Antibody Fv variants against a bacterial HicB-like antitoxin

An isoleucine stood out at this site, a hydrophobic side chain on a strand in an otherwise acid-rich surface. It belonged to the target, a bacterial protein containing a HicB-like antitoxin domain. All structures and binding effects described here were predicted by computation, not measured at the bench.

Target sequence: MRDLRQYPFEIHPLSDDDGGGYLISFPDFSECISDGETVEEAIQNGQDALAETIAALESIGQPVPEPGSGGDYSGKFIQRVPKSLHARLAARAKQEGVSMNSLVISFLSESLGKRETA

Starting Fv: VH: EVQLVESGGGLVKPGGSLRLSCAASGFFFSSHAMHWVRQTPEKRLEWVATIKLASGKKYFPDSVKGRFTISRDNAKNSLYLQMNSLRAEDTAVYYCARGEYTRDEFLYYVMDVWGQGTTVTVSS VL: DIVMTQTPLSLSVTPGQPASISCKSSQRLLSSKGDNRLNWYLQKPGQSPQLLIYYASNRDSGVPDRFSGSGSGTDFTLKISRVEAEDVGVYYCMQGLQTPLTFGGGTKVEIK

Predicted starting complex, target first:
């Protein structure tokens, strides 16, 4: 079966004006989004939405985009975090010699892997 | 071919209850916030309820809070409004509406598709 | 609650002439992200409302470019550069900044 973790995603914290919480979207698809009250919840709900979107496309005979086919994958995933968390991520990324974006993807991928194996 | 179809309207006595349904088709229902908006006989539009995506958070004005509840069944592409303790002022055409989004921002409170409406009349 | 006031209540327009509708809010509609959370809807006779403009000035997909929205803060305007017969109906503004979401009272546009 498809490895859903191969599809890039973007996560946006939502202000109170936007109802709060976190939104996840999958740029390879024209309409595949979900939300959660935490980043972890948004990712889990996003994986569920991604599976549903793929199943729906298959059921109507539409092609399923390949991972990375969206063309708008920019590495953009978290656009707002608390300043303290942002500073901690930046410091850790510098210590490890990677971009902050790569570090966050790595942490989120590890967290998803723990849920699947636990 | 995006469609929203409301049903369940009718005549109800004050104090009664009614459940409205909205059947969605032609789009990925689970990817949209959903709303109920009513239009009074005086043609005023009044927001009634919002439900978010998978988080399921719900929002209501004080005029219906505690009496109405909103729910969704993503497996059935269906939105519901349970209305209890109905009053004469709840008489209206009830619309379901789809929340809009773009790739870079979510426009939860921007209602881009509306159903045809179902009429609720609360009268002795 | 944010009160939305529309003027005029009705408007009778010669075909091909411009029309202008005002919507004023009791509080500023500017969000923390810098957009004005004011939307415009049209309800044609016998139909449900349809989205025209979101966030003050953005036309929804398929809306003709003769429709334009402008304004900021508390004062907003919907303009139709050349009114056509299909533009007849009631126009509503709505604020989407905070709950409860609130609508203006409507402006009826007719052709004379």
């Amino acid at each position: 079966m498809r490895d859903l973790r191969q599809y890039p995603f973007e996560i946006h914290p939502l202000s109170d004006d936007d109802g709060g919480g976190y939104l996840i979207s999958f740029p390879d698809f024209s309409e595949c989004i979900s939300d959660g009250e935490t980043v972890e919840e948004a990712i889990q709900n996003g994986q569920d939405a991604l599976a549903e979107t793929i199943a729906a496309l298959e059921s109507i005979g539409q092609p399923v985009p390949e991972p990375g086919s969206g063309g708008d994958y920019s590495g953009k995933f978290i656009q707002r975090v608390p300043k303290s968390l942002h500073a901690r991520l930046a410091a850790r990324a510098k210590q490890e010699g990677v971009s902050m974006n790569s570090l966050v993807i790595s942490f989120l991928s590890e967290s998803l892997g723990k849920r699947e194996t636990a | 071919e995006v469609q929203l179809v409301e049903s369940g309207g009718g005549l109800v006595k004050p104090g009664g209850s009614l459940r409205l349904s909205c059947a969605a088709s032609g789009f990925f229902f689970s990817s949209h916030a959903m709303h109920w908006v009513r239009q009074t006989p005086e043609k005023r539009l009044e927001w009634v309820a919002t439900i978010k995506l998978a988080s399921g958070k719900k929002y209501f004005p004080d005029s219906v809070k505690g009496r109405f509840t909103i729910s969704r069944d993503n497996a059935k592409n269906s939105l519901y409004l349970q209305m209890n303790s109905l009053r004469a002022e709840d008489t209206a055409v009830y619309y379901c509406a789809r929340g809009e989004y773009t790739r870079d921002e979510f426009l939860y409170y921007v209602m881009d598709v509306w159903g045809q409406g179902t009429t609720v009349t609360v009268s002795s | 609650d944010i009160v939305m006031t529309q003027t005029p209540l009705s408007l009778s327009v010669t075909p091909g002439q411009p029309a202008s509708i005002s919507c004023k809010s009791s509080q500023r509609l500017l969000s923390s992200k810098g957009d004005n959370r004011l939307n415009w809807y049209l309800q044609k006779p016998g139909q449900s409302p349809q989205l025209l403009i979101y966030y003050a000035s953005n036309r929804d997909s398929g809306v003709p470019d003769r429709f334009s929205g402008s304004g900021s803060g508390t004062d907003f305007t919907l303009k139709i550069s050349r009114v056509e017969a299909e533009d007849v109906g009631v126009y509503y503004c709505m604020q989407g900044l905070q709950t409860p979401l609130t609508f203006g009272g409507g402006t009826k546009v007719e052709i004379k």

H: and L: mark the antibody's heavy and light chains, each numbered sequentially, and residues without a prefix belong to the target. In the starting design, which was the first incumbent, the heavy chain covered that isoleucine, Ile33, along with Glu31 and Asp35. CDR-L1 met a loop carrying Asp17 and Asp18.

1. H:Y108R replaced a CDR-H3 tyrosine that rested against Asp18. Predicted stability was about the same, so the starting design stayed. The arginine found no lasting partner, and H:Phe106 lost contact with Leu23. Placing a positive charge near the acidic loop was not enough to produce a salt bridge.

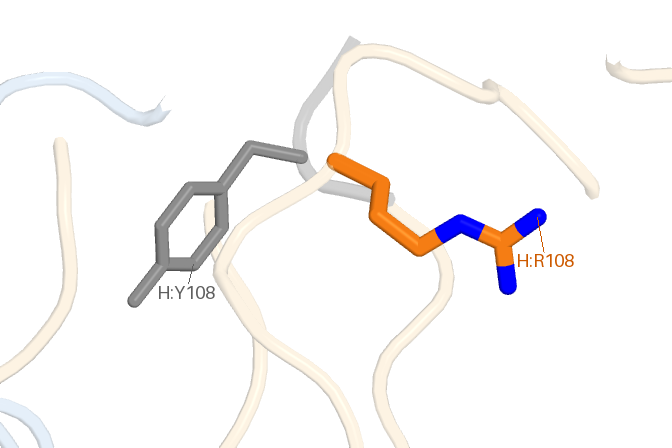
H:Y108R is shown with the old binder laid onto the new pose, the old side chain gray and the new one orange, with no target residue (blue in other close-ups) near enough to draw. Only one of the repeated predictions is pictured each time, with dashes for its possible hydrogen bonds; the description keeps to bonds found in a majority of the models.

2. L:Y55N changed a CDR-L2 tyrosine that had no consistent contact with the target. The mutation was predicted to be neutral and was not kept. The asparagine was equally unengaged, although H:Tyr108 gained a hydrogen bond to the Gly19 backbone. This position probably contributed little to the interface.

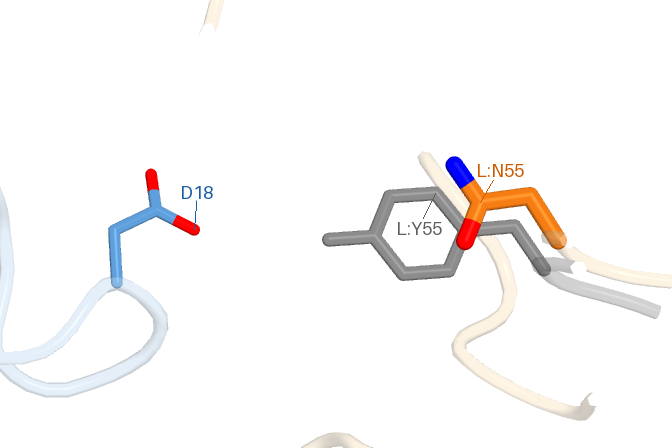
L:Y55N is shown with target Asp18.

3. H:Y109W enlarged a CDR-H3 tyrosine that only grazed Asp17 and Gly19. It was predicted to stabilize the complex, and this variant became the incumbent. The tryptophan hydrogen-bonded to the Asp17 backbone, while neighbouring H:Tyr108 gained hydrogen bonds to the backbone of Asp18 and Gly19. The indole NH may have reached a carbonyl that the tyrosine hydroxyl was poorly placed to use.

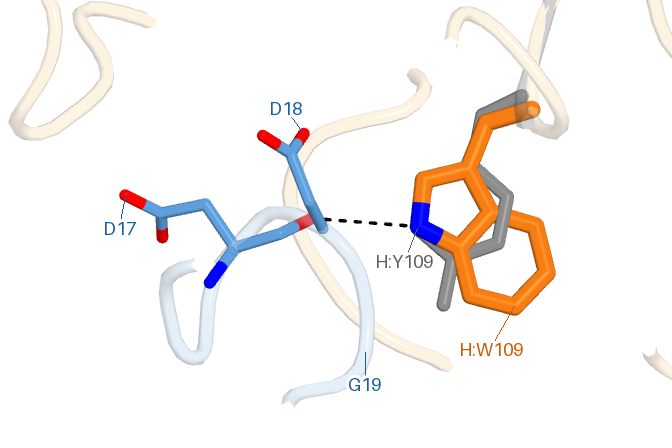
H:Y109W is shown with target Asp17, Asp18 and Gly19.

4. H:S55L altered a CDR-H2 serine that lay against Asp35 and Gly36 and hydrogen-bonded to Asp35 through its backbone and side chain. Leucine was predicted to destabilize the complex and was dropped. It held no steady contact, and H:Arg103 lost its hydrogen bond to the Phe29 backbone. A backbone NH and a small hydroxyl can cradle a carboxylate together, an arrangement that the bulkier, nonpolar leucine probably disrupted.

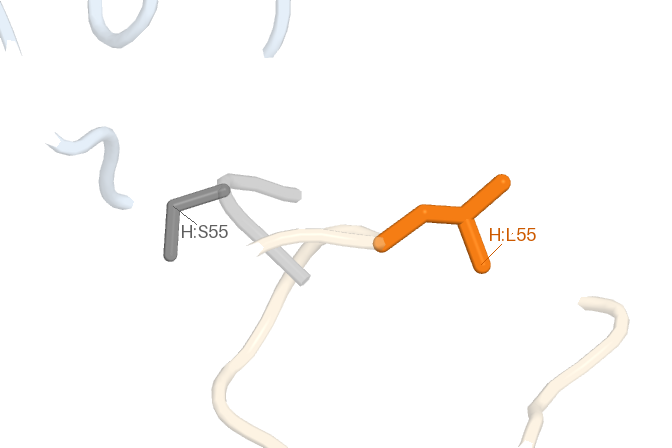
H:S55L is shown with the old binder overlaid on the new pose and no target residue in drawing range.

5. H:F28T removed a CDR-H1 ring that leaned on Glu31 and Thr53. The prediction showed no clear change in stability, and the incumbent remained. Threonine kept the Glu31 contact but not the one with Thr53, and hydrogen bonds from H:Arg103 to Phe29 and from H:Tyr108 to Asp18 and Gly19 disappeared. Neither the large ring nor those bonds seemed essential.

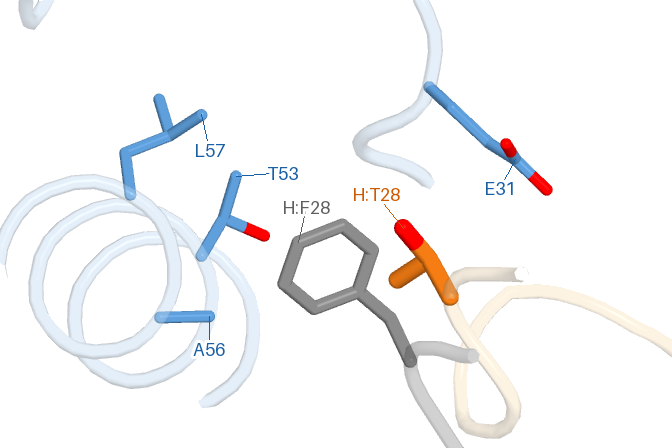
H:F28T is shown with target Glu31, Thr53, Ala56 and Leu57.

6. H:H32T exchanged a CDR-H1 histidine that sat against Glu31 and hydrogen-bonded to it. The complex was predicted to be destabilized, so histidine stayed. Threonine made no persistent contact, H:Tyr101 came away from Glu31, and the hydrogen bonds from H:Arg103 to Phe29 and from H:Tyr108 to Asp18 were lost. Threonine can also donate a hydrogen bond, but it was probably too short to reach the glutamate.

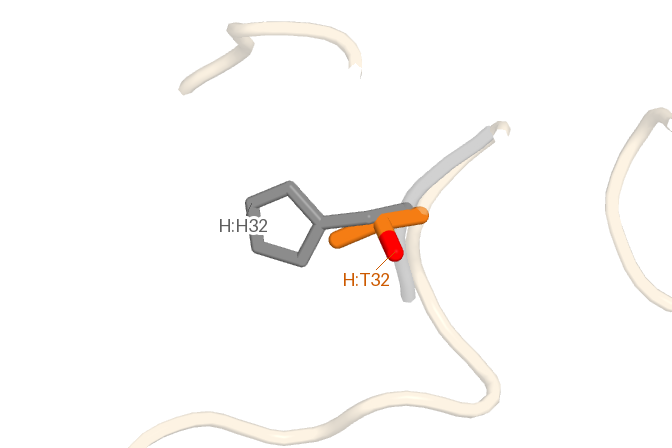
H:H32T is shown with the old binder overlaid on the new pose and no target residue close enough to include.

7. H:Y108L replaced the CDR-H3 tyrosine that now touched Asp18 and hydrogen-bonded to the backbone of Asp18 and Gly19. Predicted to stabilize the complex, it joined H:Y109W in the incumbent. Leucine only brushed Asp18 and Gly19, and H:Arg103 lost its bond to Phe29, so the contacts did not explain the gain. A smaller aliphatic side chain may have suited the conformation of CDR-H3 better.

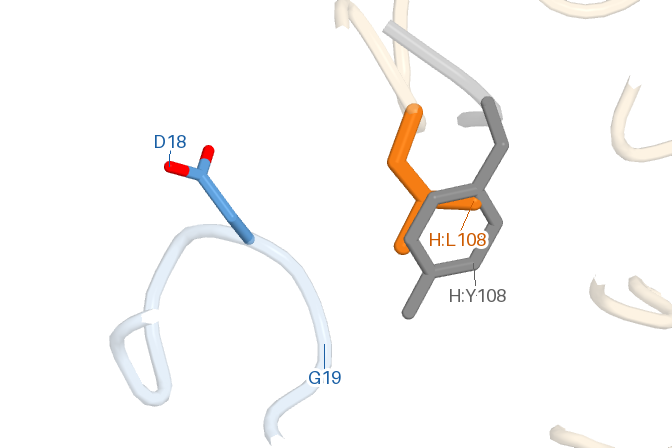
H:Y108L is shown with target Asp18 and Gly19.

8. H:L108E put a carboxylate in place of that leucine, with its glancing contacts to Asp18 and Gly19. This mutation was predicted to destabilize the complex severely, and leucine was retained. Glutamate scarcely reached Asp18, H:Tyr101 lost Glu31, and H:Arg103 picked up a contact with Ser25. Repulsion from the acidic loop was a likely cause, since tyrosine, arginine and leucine had all been tolerated here.

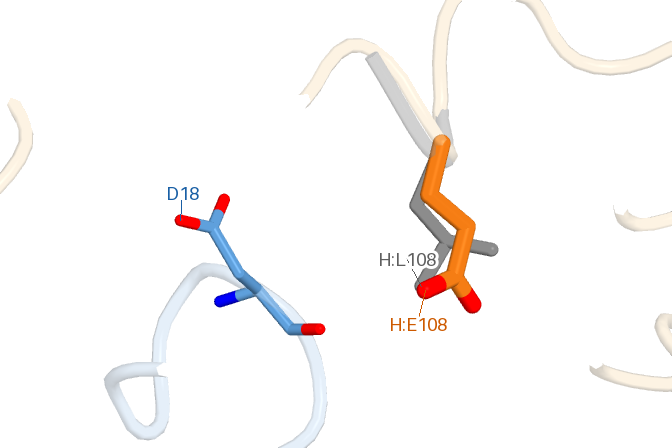
H:L108E is shown with target Asp18, the old binder overlaid on the new pose.

9. L:G96A added a methyl group to a CDR-L3 glycine in marginal contact with Asp17. Computed stability was essentially unchanged, and the mutation was not carried forward. Alanine had no regular partner on the target. Elsewhere, H:Lys52 gained a salt bridge to Glu37, while H:Ser31 lost its bond to the Ile33 backbone and H:His32 its packing against Glu31. These shifts may have offset one another.

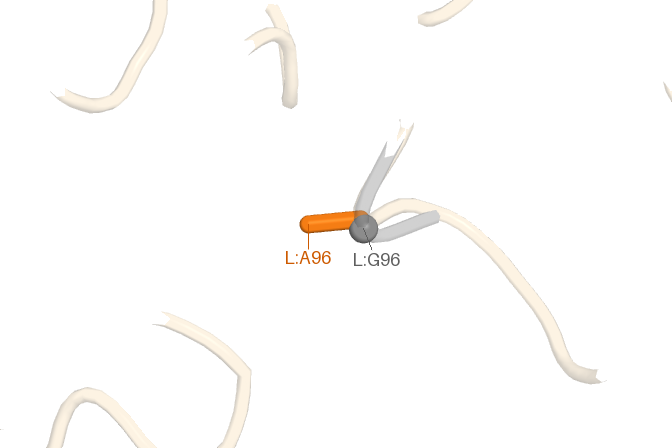
L:G96A is shown with the old binder overlaid on the new pose and no target residue near enough to draw.

10. L:S31R lengthened a CDR-L1 serine that nestled against Asp17. Arginine was predicted to destabilize the complex, leaving the incumbent in place. It nevertheless touched Asp17, formed salt bridges with Asp17 and Asp18, and hydrogen-bonded to Ser15, while H:Leu108 settled against Asp18. However, L:Ser32 lost its hydrogen bonds to Asp17, and H:Leu53 lost contact with Asp35. Accommodating the long side chain probably cost more than the charge pairing returned.

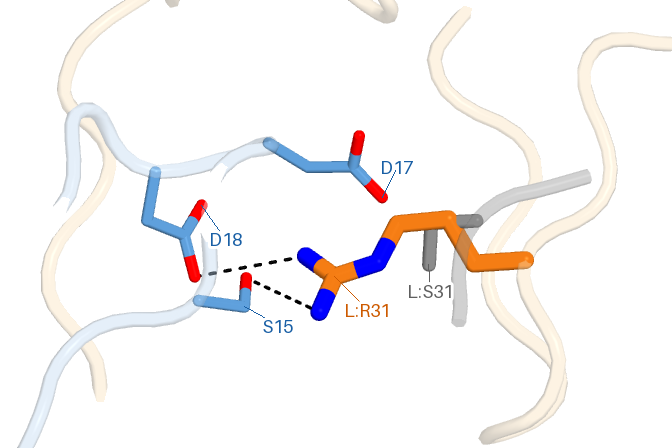
L:S31R is shown with target Ser15, Asp17 and Asp18, the old binder overlaid on the new pose.

11. L:S31D made the same serine, beside Asp17, acidic. The predicted effect was neutral, so serine stayed. The aspartate lay against Asp17 despite their like charges, L:Arg37 gained packing against Asp17, and H:Leu108 against Asp18. L:Ser32 kept its hydrogen bonds. A short polar side chain apparently fitted, and L:Arg37 may have softened the repulsion.

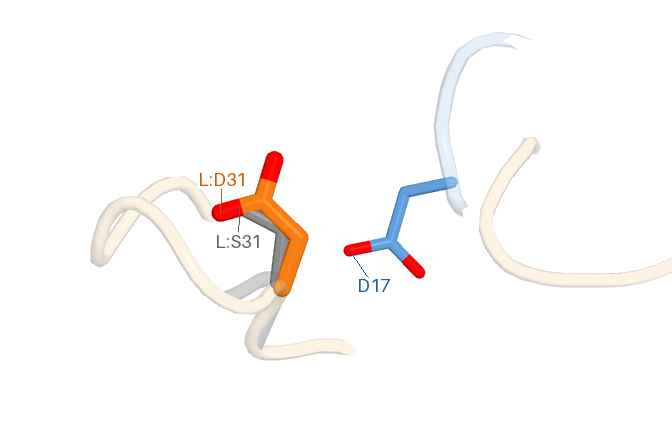
L:S31D is shown with target Asp17, the old binder overlaid on the new pose.

12. L:S31I swapped the serine touching Asp17 for a branched hydrophobic residue. It was predicted to destabilize the complex and was set aside. Isoleucine still contacted Asp17 and H:Lys52 gained a salt bridge to Glu37, but the bonds from L:Ser32 to Asp17 vanished. Nonpolar bulk probably crowded the carboxylate while offering it no hydrogen bond in exchange.

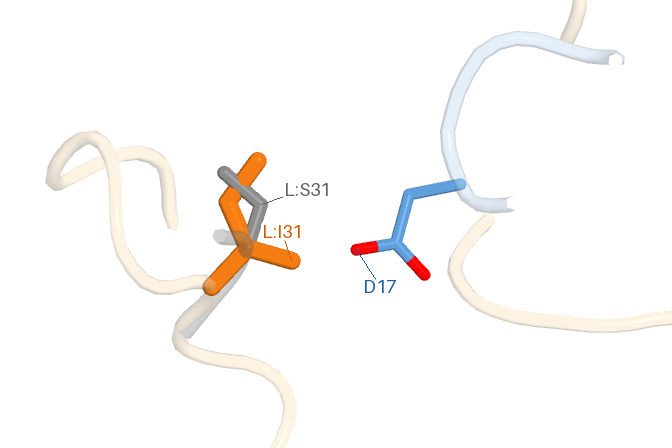
L:S31I is shown with target Asp17.

13. H:K52M removed the charge from a CDR-H2 lysine that formed a salt bridge with Asp35 and hydrogen-bonded to the backbone of Gly19 and Gly20. Methionine was predicted to stabilize the complex and entered the incumbent. It lay against Asp35, H:Leu108 gained packing against Asp18, and L:Arg37 lost a bond to the Asp17 backbone. Stripping water from a lysine is costly, and its polar contacts may not have repaid that cost. Methionine offered similar length without the penalty.

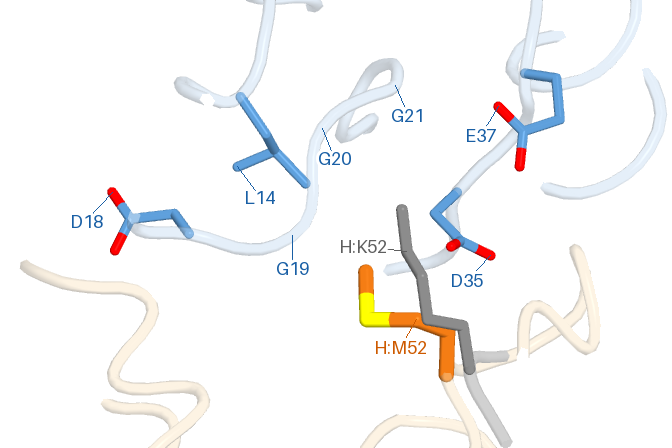
H:K52M is shown with target Leu14, Asp18, Gly19, Gly20, Gly21, Asp35 and Glu37.

14. L:S31N introduced an amide at the CDR-L1 serine resting on Asp17. Predicted stability hardly moved, and the incumbent stood. Asparagine hydrogen-bonded to Asp17, and L:Arg37 gained a salt bridge to that residue and a bond to its backbone. L:Ser32 lost its bonds to Asp17, as it had with arginine and isoleucine, so that loss alone could not explain their outcomes. A compact polar residue apparently allowed an equivalent network to form.

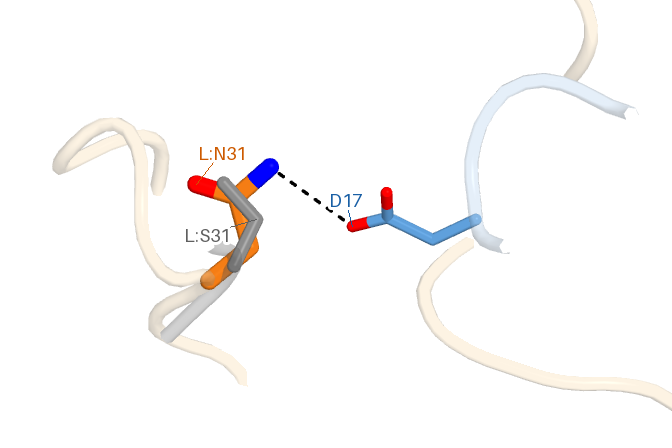
L:S31N is shown with target Asp17.

15. H:F106Y added a hydroxyl to the CDR-H3 ring seated on Leu14, Leu23 and Ile33. The mutation was predicted to destabilize the complex, and phenylalanine was kept. Tyrosine made no sustained contact, H:Met52 lost Asp35 and L:Ser31 lost Asp17, although H:Arg103 gained packing against Pro27. The hydrophobic patch probably had neither room nor a partner for the hydroxyl.

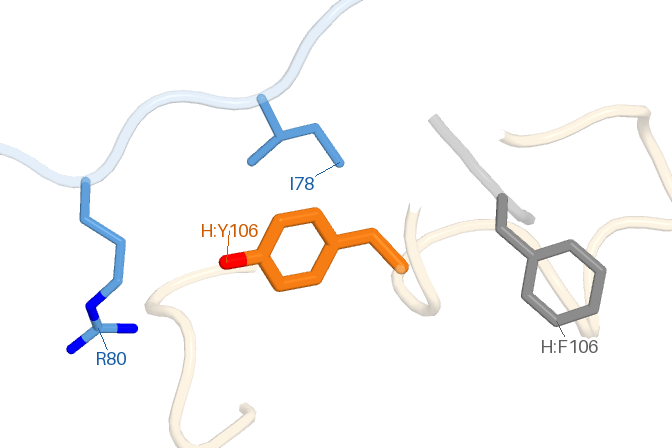
H:F106Y is shown with target Ile78 and Arg80, the old binder overlaid on the new pose.

The best design overall came from trial 13 and carried H:K52M/Y108L/Y109W with an unchanged light chain. Its interface was modelled with confidence, and its complex was predicted to be far more stable than the starting one.

Final Fv: VH: EVQLVESGGGLVKPGGSLRLSCAASGFFFSSHAMHWVRQTPEKRLEWVATIMLASGKKYFPDSVKGRFTISRDNAKNSLYLQMNSLRAEDTAVYYCARGEYTRDEFLLWVMDVWGQGTTVTVSS VL: DIVMTQTPLSLSVTPGQPASISCKSSQRLLSSKGDNRLNWYLQKPGQSPQLLIYYASNRDSGVPDRFSGSGSGTDFTLKISRVEAEDVGVYYCMQGLQTPLTFGGGTKVEIK

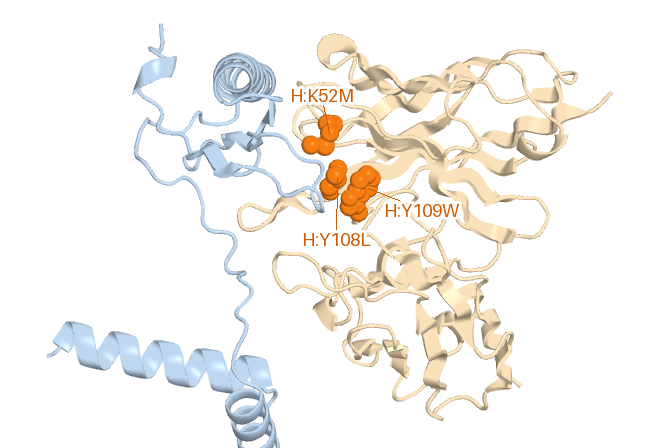
The whole final complex is shown with the target pale blue, the binder pale orange and the side chains of H:K52M/Y108L/Y109W as orange spheres.

Against this target, the predictions favored a nonpolar ring, H:Phe106, on the patch formed by Leu14, Leu23 and Ile33, with H:Leu53 and H:Tyr101 also covering Ile33. Around it they favored well-placed hydrogen bond donors: H:His32 for Glu31, the small H:Ser55 for Asp35, and H:Trp109 for the Asp17 backbone. Uncharged, nonaromatic side chains did best at H:Met52 and H:Leu108. The L:Ser31 position called for something short and polar, whereas H:Phe28, L:Tyr55 and L:Gly96 each tolerated the substitution tried.

The predictions argued most strongly against glutamate in place of H:Leu108, and also against bulk at H:Ser55 or L:Ser31, shortening H:His32, or adding a hydroxyl to H:Phe106. Although L:Lys33 and L:Arg37 kept salt bridges to Asp18, neither added arginine improved predicted binding. Even on this acidic surface, fit appeared to matter more than extra positive charge.